# Designing a minibinder against a DUF3108 protein

The target is a DUF3108 domain-containing protein from Clostridia.

Target sequence: MRQKLLRWPVILTLALVLGLAGYNFYSYYLQEIKVEPGELIIQALDITNQASSYRFHVEASLTSAGNKVILSDLDGMRSSDGSFYLKGQMTGQEVEIYQLDQTTYFRDPTSKRWMVTPGNSPLEQEKYMAEINPLSILKITQVNELQFLGRQRDLPGRPYLLTCRPQVNNEFLNSYWQDFYYQFWVERGSKYICKVSLEAAHREKPEDKLTMTVDFYDFNKDIKIEPPQ

Starting binder sequence: MDEIDFARYIDKNGNEFFRFKGPNPFDSFLLVFLIFFAPDPDDFFEFFYRIFSVFDDPDFFRRNRRKLYELYEKFKKR

Modelled complex:
Amino acid sequence: MRQKLLRWPVILTLALVLGLAGYNFYSYYLQEIKVEPGELIIQALDITNQASSYRFHVEASLTSAGNKVILSDLDGMRSSDGSFYLKGQMTGQEVEIYQLDQTTYFRDPTSKRWMVTPGNSPLEQEKYMAEINPLSILKITQVNELQFLGRQRDLPGRPYLLTCRPQVNNEFLNSYWQDFYYQFWVERGSKYICKVSLEAAHREKPEDKLTMTVDFYDFNKDIKIEPPQ
Amino acid sequence: MDEIDFARYIDKNGNEFFRFKGPNPFDSFLLVFLIFFAPDPDDFFEFFYRIFSVFDDPDFFRRNRRKLYELYEKFKKR
Repeated sequence: MRQKLLRWPVILTLALVLGLAGYNFYSYYLQEIKVEPGELIIQALDITNQASSYRFHVEASLTSAGNKVILSDLDGMRSSDGSFYLKGQMTGQEVEIYQLDQTTYFRDPTSKRWMVTPGNSPLEQEKYMAEINPLSILKITQVNELQFLGRQRDLPGRPYLLTCRPQVNNEFLNSYWQDFYYQFWVERGSKYICKVSLEAAHREKPEDKLTMTVDFYDFNKDIKIEPPQ
Repeated sequence: MDEIDFARYIDKNGNEFFRFKGPNPFDSFLLVFLIFFAPDPDDFFEFFYRIFSVFDDPDFFRRNRRKLYELYEKFKKR
């Protein structure tokens, strides 16, 4: 009877350990091994487009005959009230933009002048240049040739990588570019798209290639943007 | 709105502002980029026609070509 009592606590402990291990493996399987790429990309696009605030970095370049030219190198942020800030370089020229209180301010770095235009917030995502509204490059349809490349073990946070050849719904991109190839880095827990890369061929000179990369971060953080003084 | 509206003013701190009001917020925003990136008037109008189809009301700017040139010159002048 004492020996049976001592065995029961050991048996119950082993059962709990095996149950927790089994639950942990099943949970891991659902989150890591059994991933449905079509559901993942739709969820990631939806969640990212609904973010109330974020920061970003945009790099764009043109490759022609093996020569690479930097088109854009920009940092920016969007606050939850719809305010926007952007700073950096486009085609070698400095740019700095504020948008808040239904007013847009553009700084000319050479003359120190401001061009001011009234604007109704928010900016339409699909009509603006991707450098100005980086979420606009996520306006895609027909996610063709979708591939799931799994967790990227060598990157911080080990995001999921997906690739596709989508139809893009951005008027600036569609006016000049074709044959889009996208890569999406999706945070495993939150499902935010933390990085997107696109490649496209020029419509008139298909040997000319666009590469654009956007890093997103600080989703839904408290971001405050104040007008220029 | 049938004409481009713009004005220059200076605040108390000496900051120079050019207020520009086009036919709609998107076209106004886009036009400012063209003004910033064009080194001279010929490049300004060349860039405008290259992206003409992206404007919501491009005919507004075509009808107001002289005022567009005036805005460009006043903003780029030192």

All structures and binding outcomes here are computed, not measured.

## The first helix and the contacts near target Arg113

Trial 1 makes Phe37→Tyr in the binder's first helix, where the phenylalanine rests on target Met90 and Gln93. Which binds more tightly, the variant or the starting design?

Prediction: The variant, which becomes the baseline for the next mutation. Tyr37 lies against target Val95, Ile97 and Pro109 and hydrogen-bonds to the backbone of Glu96 and Arg107. Its hydroxyl probably anchors the ring between these two target strands.

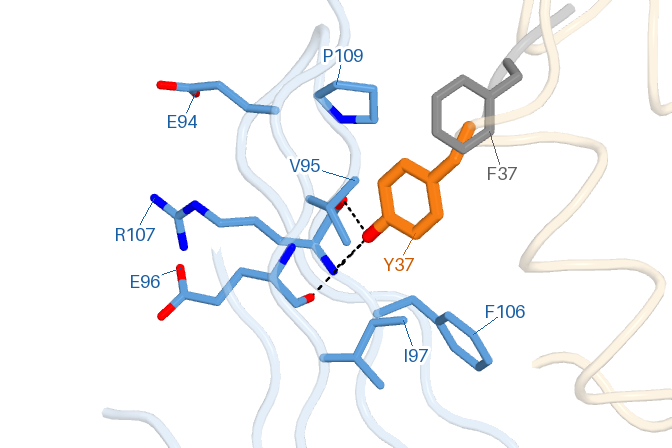
Phe37→Tyr near target Val95, Glu96, Ile97 and Arg107, with the old side chain gray, the new one orange and target residues blue. Here and below, any dashes link polar atoms that lie close in one sampled model; only those that persist from model to model count as bonds in the text.

Trial 2 makes Phe6→Tyr in the binder's first strand, where the ring touches target Met115. Does binding go down?

Prediction: Yes, sharply, and no reliable bound arrangement emerges. There are no new contacts to inspect, but burying a hydroxyl without a partner could be costly.

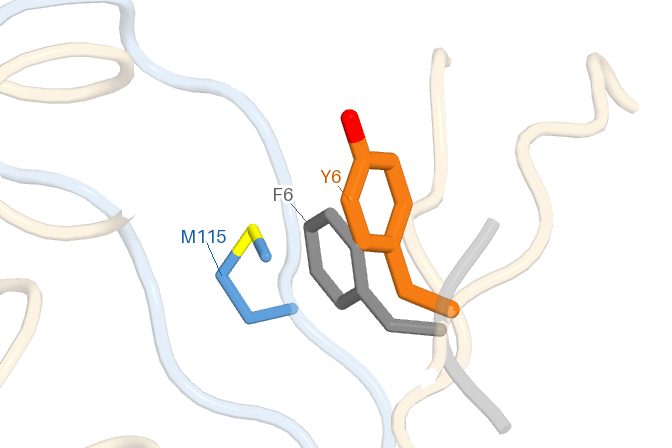
Phe6→Tyr beside target Met115.

Trial 3 makes Arg78→Glu at the binder's C-terminus. The arginine forms a salt bridge with target Asp108 but sits near the positive target Arg113. Is this bad news for binding?

Prediction: Yes, binding suffers. Glu78 pairs with target Arg113 and now faces the negative Asp108. Each charge meets both attraction and repulsion here, and the original pairing seems the better bargain.

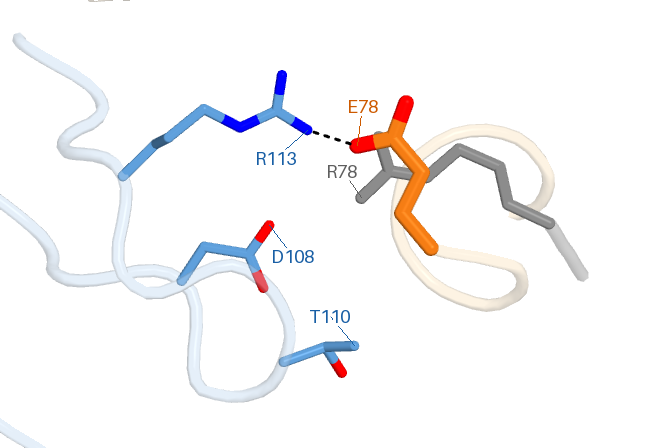
Arg78→Glu near target Asp108, Thr110 and Arg113, with the old binder laid onto the new pose.

Trial 4 makes Glu16→Asp in the binder's second strand, shortening a side chain that forms a salt bridge with target Arg113. Should we worry about binding?

Prediction: No, it should improve, and this variant becomes the baseline. Asp16 keeps the bridge and also nestles against target Arg113, while binder Lys76 gains a hydrogen bond to target Gln93. The shorter acid may hold its partner with less loss of flexibility.

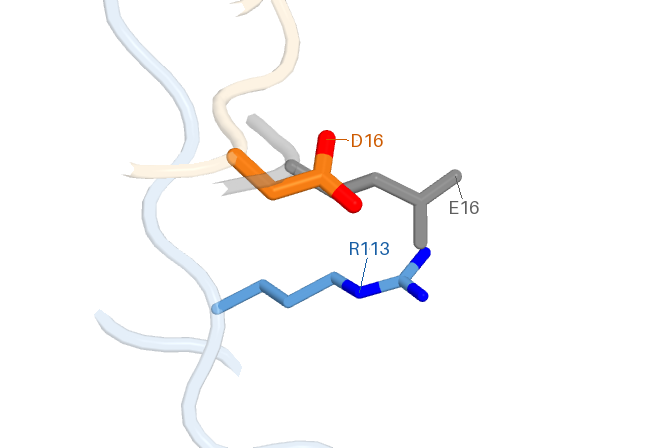
Glu16→Asp beside target Arg113.

## The two ends of the first helix

Trial 5 makes Phe26→Ile/Tyr37→Arg. Binder Phe26 leans on target Lys127 and Tyr128, while Tyr37 bonds to the target backbone at Glu96 and Arg107. Is the pair likely to make the binder stickier?

Prediction: No, likely far less sticky. Ile26 touches target Glu124 instead, and Arg37 hydrogen-bonds to target Thr91 and the Met90 backbone. Losing the tyrosine anchor is a plausible cause, though either mutation could contribute.

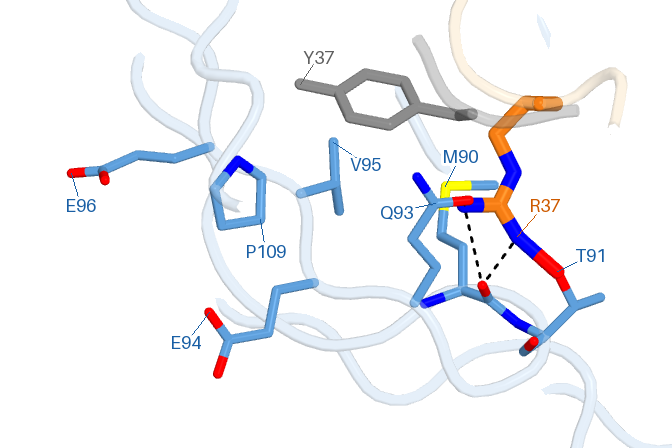
Tyr37→Arg near target Met90, Thr91, Val95 and Glu96.

Trial 6 makes Tyr37→Phe, removing the binder hydroxyl that bonds to target Glu96 and Arg107. Which holds the target more tightly, variant or baseline?

Prediction: The baseline, by a wide margin. The variant cannot be placed on the target with confidence. As in trial 1, the ring alone seems a poor substitute for a ring with hydrogen bonds.

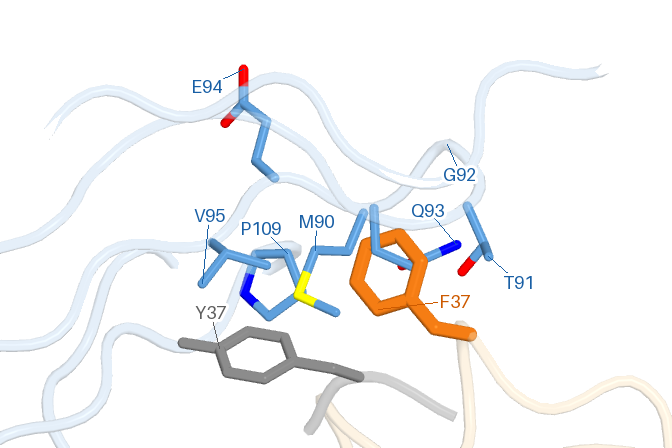
Tyr37→Phe laid onto the earlier design's pose, near target Met90, Gln93, Val95 and Pro109.

Trial 7 makes Phe26→Pro, replacing the binder ring that meets target Lys127 and Tyr128. Does binding drop?

Prediction: Yes, steeply, leaving no dependable model of the complex. Proline often suits the start of a helix, but a second one directly after binder Pro25 may distort this turn.

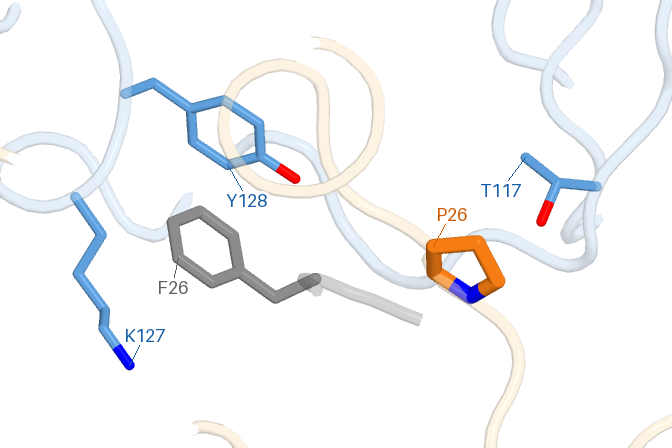
Phe26→Pro laid onto the earlier design's pose, near target Thr117, Lys127 and Tyr128.

## Around target Met115 and Asp108

Trial 8 makes Phe75→Glu in the binder's third helix, where the ring contacts target Met115. Is that bad news for binding?

Prediction: No, it is roughly neutral, and the baseline stays. Glu75 makes no lasting target contact, the binder shifts, and its Tyr72 gains a hydrogen bond to target Asp108. That may offset the lost packing.

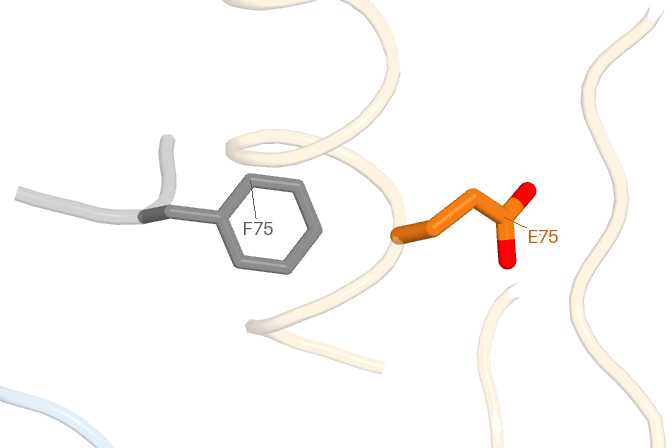
Phe75→Glu with the old binder laid onto the new pose and no target residue close enough to draw.

Trial 9 makes Phe18→Leu/Arg19→Leu in the binder's second strand. Phe18 touches target Arg113 and Met115 and pairs backbone to backbone with Trp114 and Val116, while Arg19 only grazes target Val116. Is there cause for concern?

Prediction: No, binding seems about the same, and the baseline is kept. Leu18 retains only target Met115 and Val116 as partners, but Leu19 settles against target Val116, Thr117 and Pro118. Gains and losses plausibly cancel.

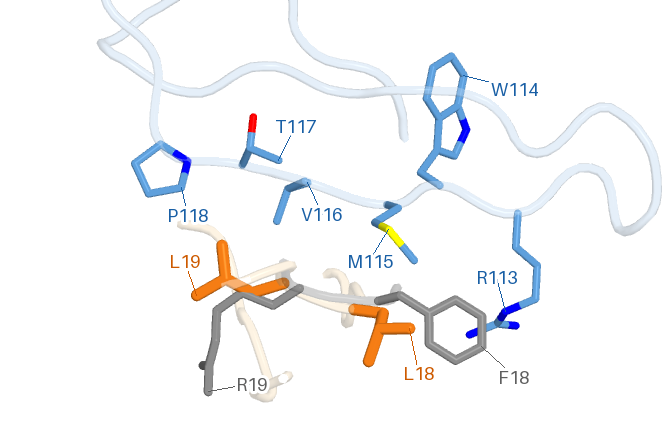
Phe18→Leu/Arg19→Leu along target residues Arg113 to Pro118.

Trial 10 makes Phe26→Asp/Phe36→Met in the binder's first helix. Phe26 contacts target Lys127 and Tyr128, and Phe36 covers target Phe106, Arg107, Asp108, Pro109 and Met115. Is the binder likely to become stickier?

Prediction: Yes, and both mutations join the baseline. Asp26 hydrogen-bonds to target Gln125, while Met36 fits against target Phe106, Asp108 and Met115. An acid generally suits a helix's first turn, and flexible methionine may adapt well to this surface, but neither mutation can be credited alone.

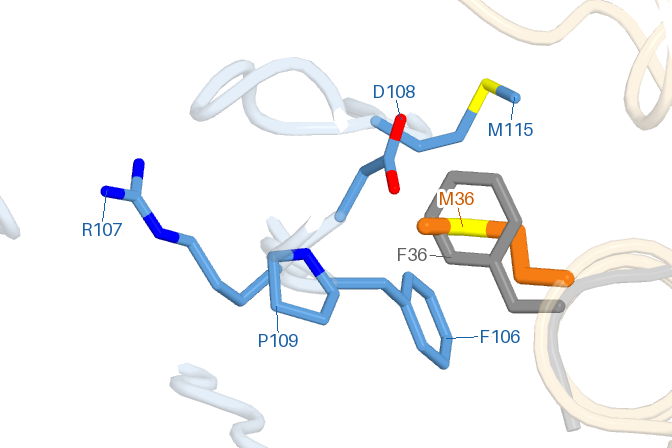
Phe36→Met near target Phe106, Asp108 and Met115.

Trial 11 makes Met36→Ile/Lys76→Arg. Binder Met36 sits on target Phe106, Asp108 and Met115, while Lys76, in the third helix, now has no stable target partner. Which binds more tightly, variant or baseline?

Prediction: The baseline, by far. Ile36 keeps the same neighbours, Arg76 merely brushes target Gln93, Asp108 and Thr110, and the binder shifts. Isoleucine's branch near the backbone may fit poorly, although its effect is not isolated.

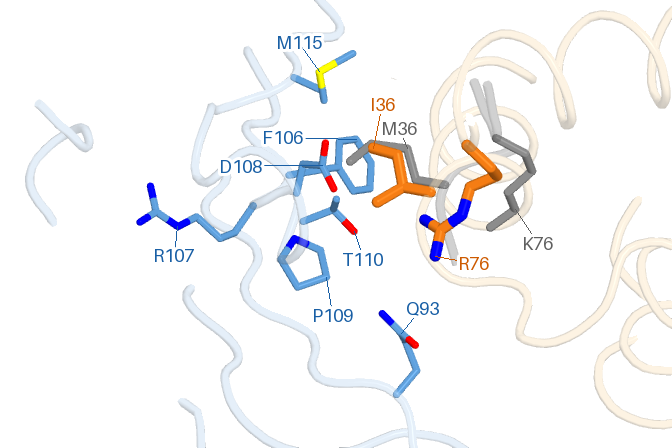
Met36→Ile/Lys76→Arg near target Gln93, Phe106, Asp108, Thr110 and Met115.

Trial 12 makes Ala38→Lys/Lys76→Arg. Neither binder Ala38, in the loop after the first helix, nor Lys76 touches the target consistently. Does binding fall?

Prediction: Yes, a long way. Lys38 finds no regular partner, while Arg76 forms a salt bridge with target Asp108 and a hydrogen bond with Thr110. The binder moves, and its Arg8 and Asp16 lose their packing against target Arg113, which may outweigh the new bonds.

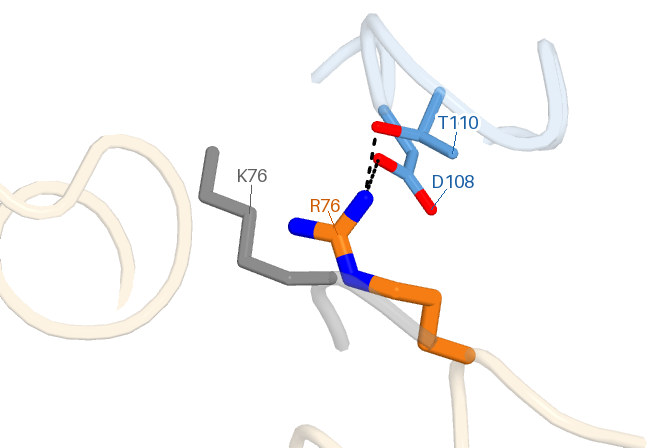
Lys76→Arg near target Asp108 and Thr110, with the old binder laid onto the new pose.

## Helix faces and the second strand

Trial 13 makes Val32→Ile/Arg50→Met in the binder's first and second helices. Val32 touches target Phe106 and Met115, and Arg50 lies against target Tyr176. Does this spell trouble for binding?

Prediction: Yes, binding weakens. Both positions keep their partners and Ile32 also reaches target Thr117, but binder Pro25 loses contact with target Gly119, and binder Phe47 with target Phe172. Either added bulk or lost charge could be responsible.

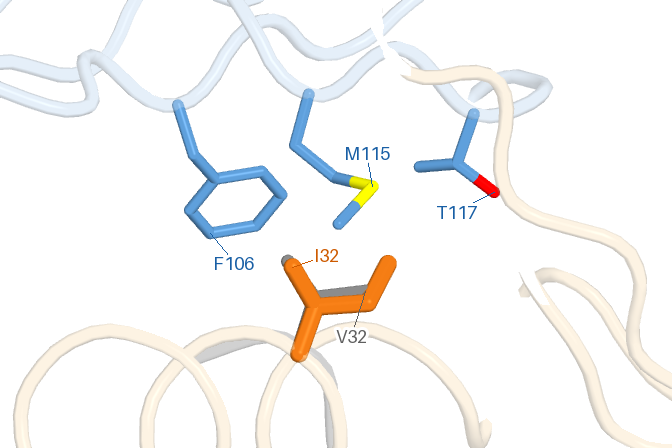
Val32→Ile near target Phe106, Met115 and Thr117.

Trial 14 makes Asn15→Val in the binder's second strand, at a position with no persistent target contact. Should we worry about this one?

Prediction: Yes, binding is expected to worsen greatly. Val15 does not engage the target either, yet the binder repositions, loosening its packing on target Arg113. Direct contacts do not explain this; asparagine may support a local backbone shape that valine resists.

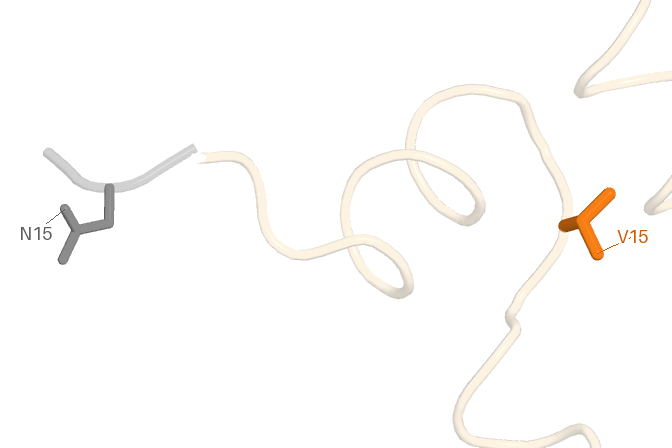
Asn15→Val with the old binder laid onto the new pose and no target residue near enough to show.

## The first helix against the target's strands

Trial 15 makes Tyr37→Phe again, now in a binder carrying Asp26 and Met36. The tyrosine contacts target Gln93, Val95, Ile97 and Phe106 and bonds to the backbone of Glu96 and Arg107. Is the variant likely to be stickier?

Prediction: No, likely much less sticky. Phe37 touches target Val95 and makes a backbone hydrogen bond to Gln93, but the hydroxyl's bonds are gone. They appear to matter in this background too.

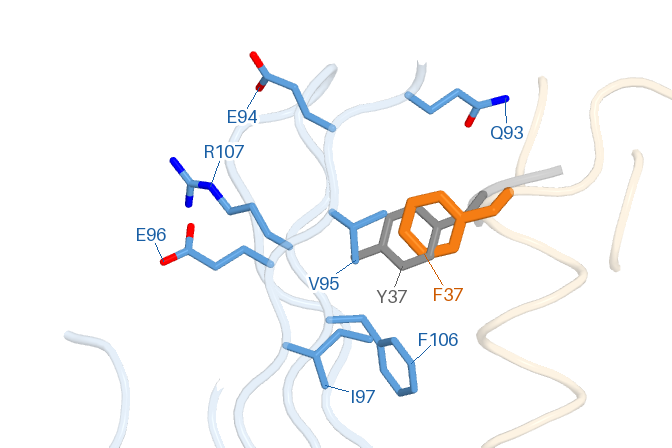
Tyr37→Phe near target Gln93, Val95, Glu96 and Arg107.

Trial 16 makes Tyr37→Val, removing both the binder ring against target Val95 and Ile97 and its hydrogen-bonding tip. Which grips more tightly, variant or baseline?

Prediction: The baseline, by a large margin. The binder shifts, with Val37 touching target Met90 and making a backbone hydrogen bond to Thr91. Valine is probably too short to fill the tyrosine's site.

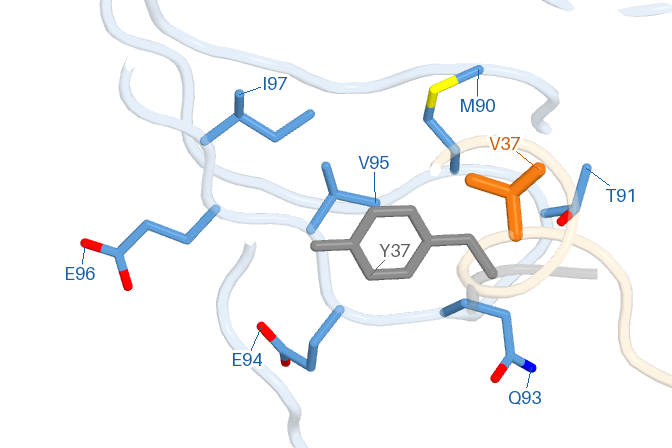
Tyr37→Val near target Met90, Thr91, Val95 and Ile97.

Trial 17 makes Asp26→Thr/Tyr37→Leu. Binder Asp26 hydrogen-bonds to target Gln125, and Tyr37 to target Glu96 and Arg107. Does binding decline?

Prediction: Yes, it goes down. In a shifted complex, Thr26 bonds to target Asn120 and touches Tyr128, while Leu37 only skims target Met90, Thr91, Gln93 and Val95. The loss is milder than with the other tyrosine replacements, but whether threonine compensates or leucine is better tolerated is unresolved.

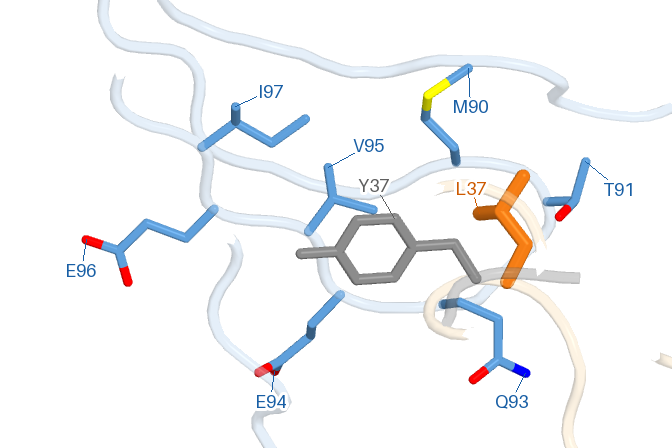
Tyr37→Leu near target Met90, Thr91, Gln93 and Val95.

Trial 18 makes Met36→Leu, changing the binder side chain that rests on target Phe106, Asp108 and Met115. Is this bad news for binding?

Prediction: Yes, binding suffers badly. Leu36 touches the same residues, so its partners alone do not explain the loss. Binder Phe20 does lose contact with target Met115, and binder Arg8 its packing on target Arg113, suggesting that leucine's forked shape disturbs the wider fit.

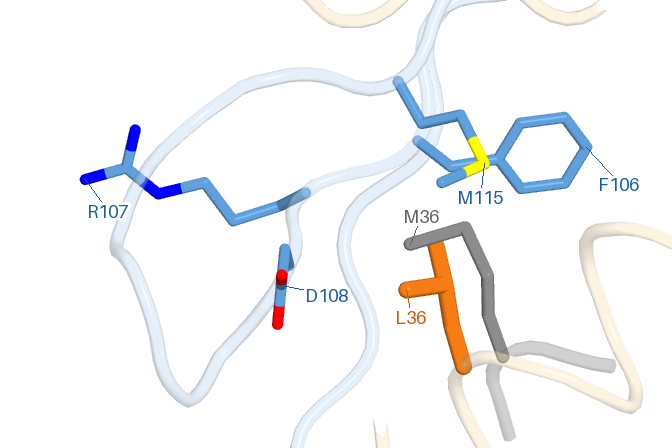
Met36→Leu near target Phe106, Arg107, Asp108 and Met115.

## The whole interface

The best design is the baseline from trial 10, carrying Glu16→Asp/Phe26→Asp/Phe36→Met/Phe37→Tyr. It is predicted to bind far better than the starting design, with a confidently modelled interface.

Final binder sequence: MDEIDFARYIDKNGNDFFRFKGPNPDDSFLLVFLIMYAPDPDDFFEFFYRIFSVFDDPDFFRRNRRKLYELYEKFKKR

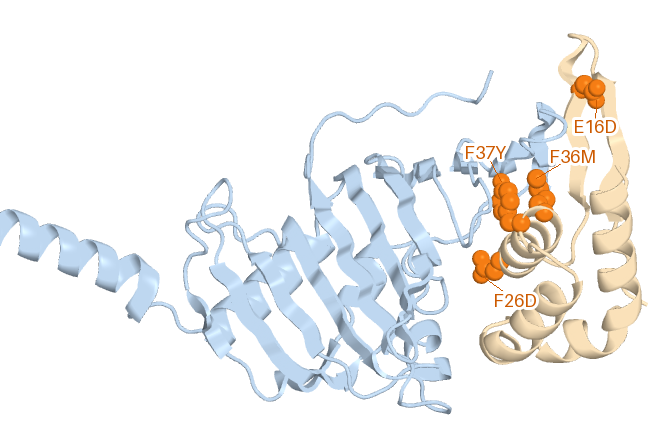
The final complex, with the target pale blue, the binder pale orange and side chains that differ from the start as orange spheres.

The predictions favor a hydrophobic helix face, made of binder Phe29, Val32, Phe33 and Met36, over the patch around target Ile97, Phe106 and Met115. The clearest preference is for tyrosine at binder position 37, whose hydroxyl reaches the target backbone at Glu96 and Arg107. Methionine at 36 and aspartate at 26 are favored as a pair.

Alongside that helix, binder Phe18 and Phe20 pair with the target's backbone around Val116, and a short acid at binder position 16 suits target Arg113. Binder Arg78 is preferred to glutamate beside target Asp108. The second helix adds packing on target Phe172 and Tyr176, though its contribution is not tested alone.

The predictions tolerate glutamate at binder position 75 and paired leucines at 18 and 19. They argue against replacing binder Tyr37, and against branched aliphatic side chains at 36, tyrosine at 6, proline at 26 and valine at 15. The pairs Ala38→Lys/Lys76→Arg and Val32→Ile/Arg50→Met are also disfavored, even though each adds new contacts.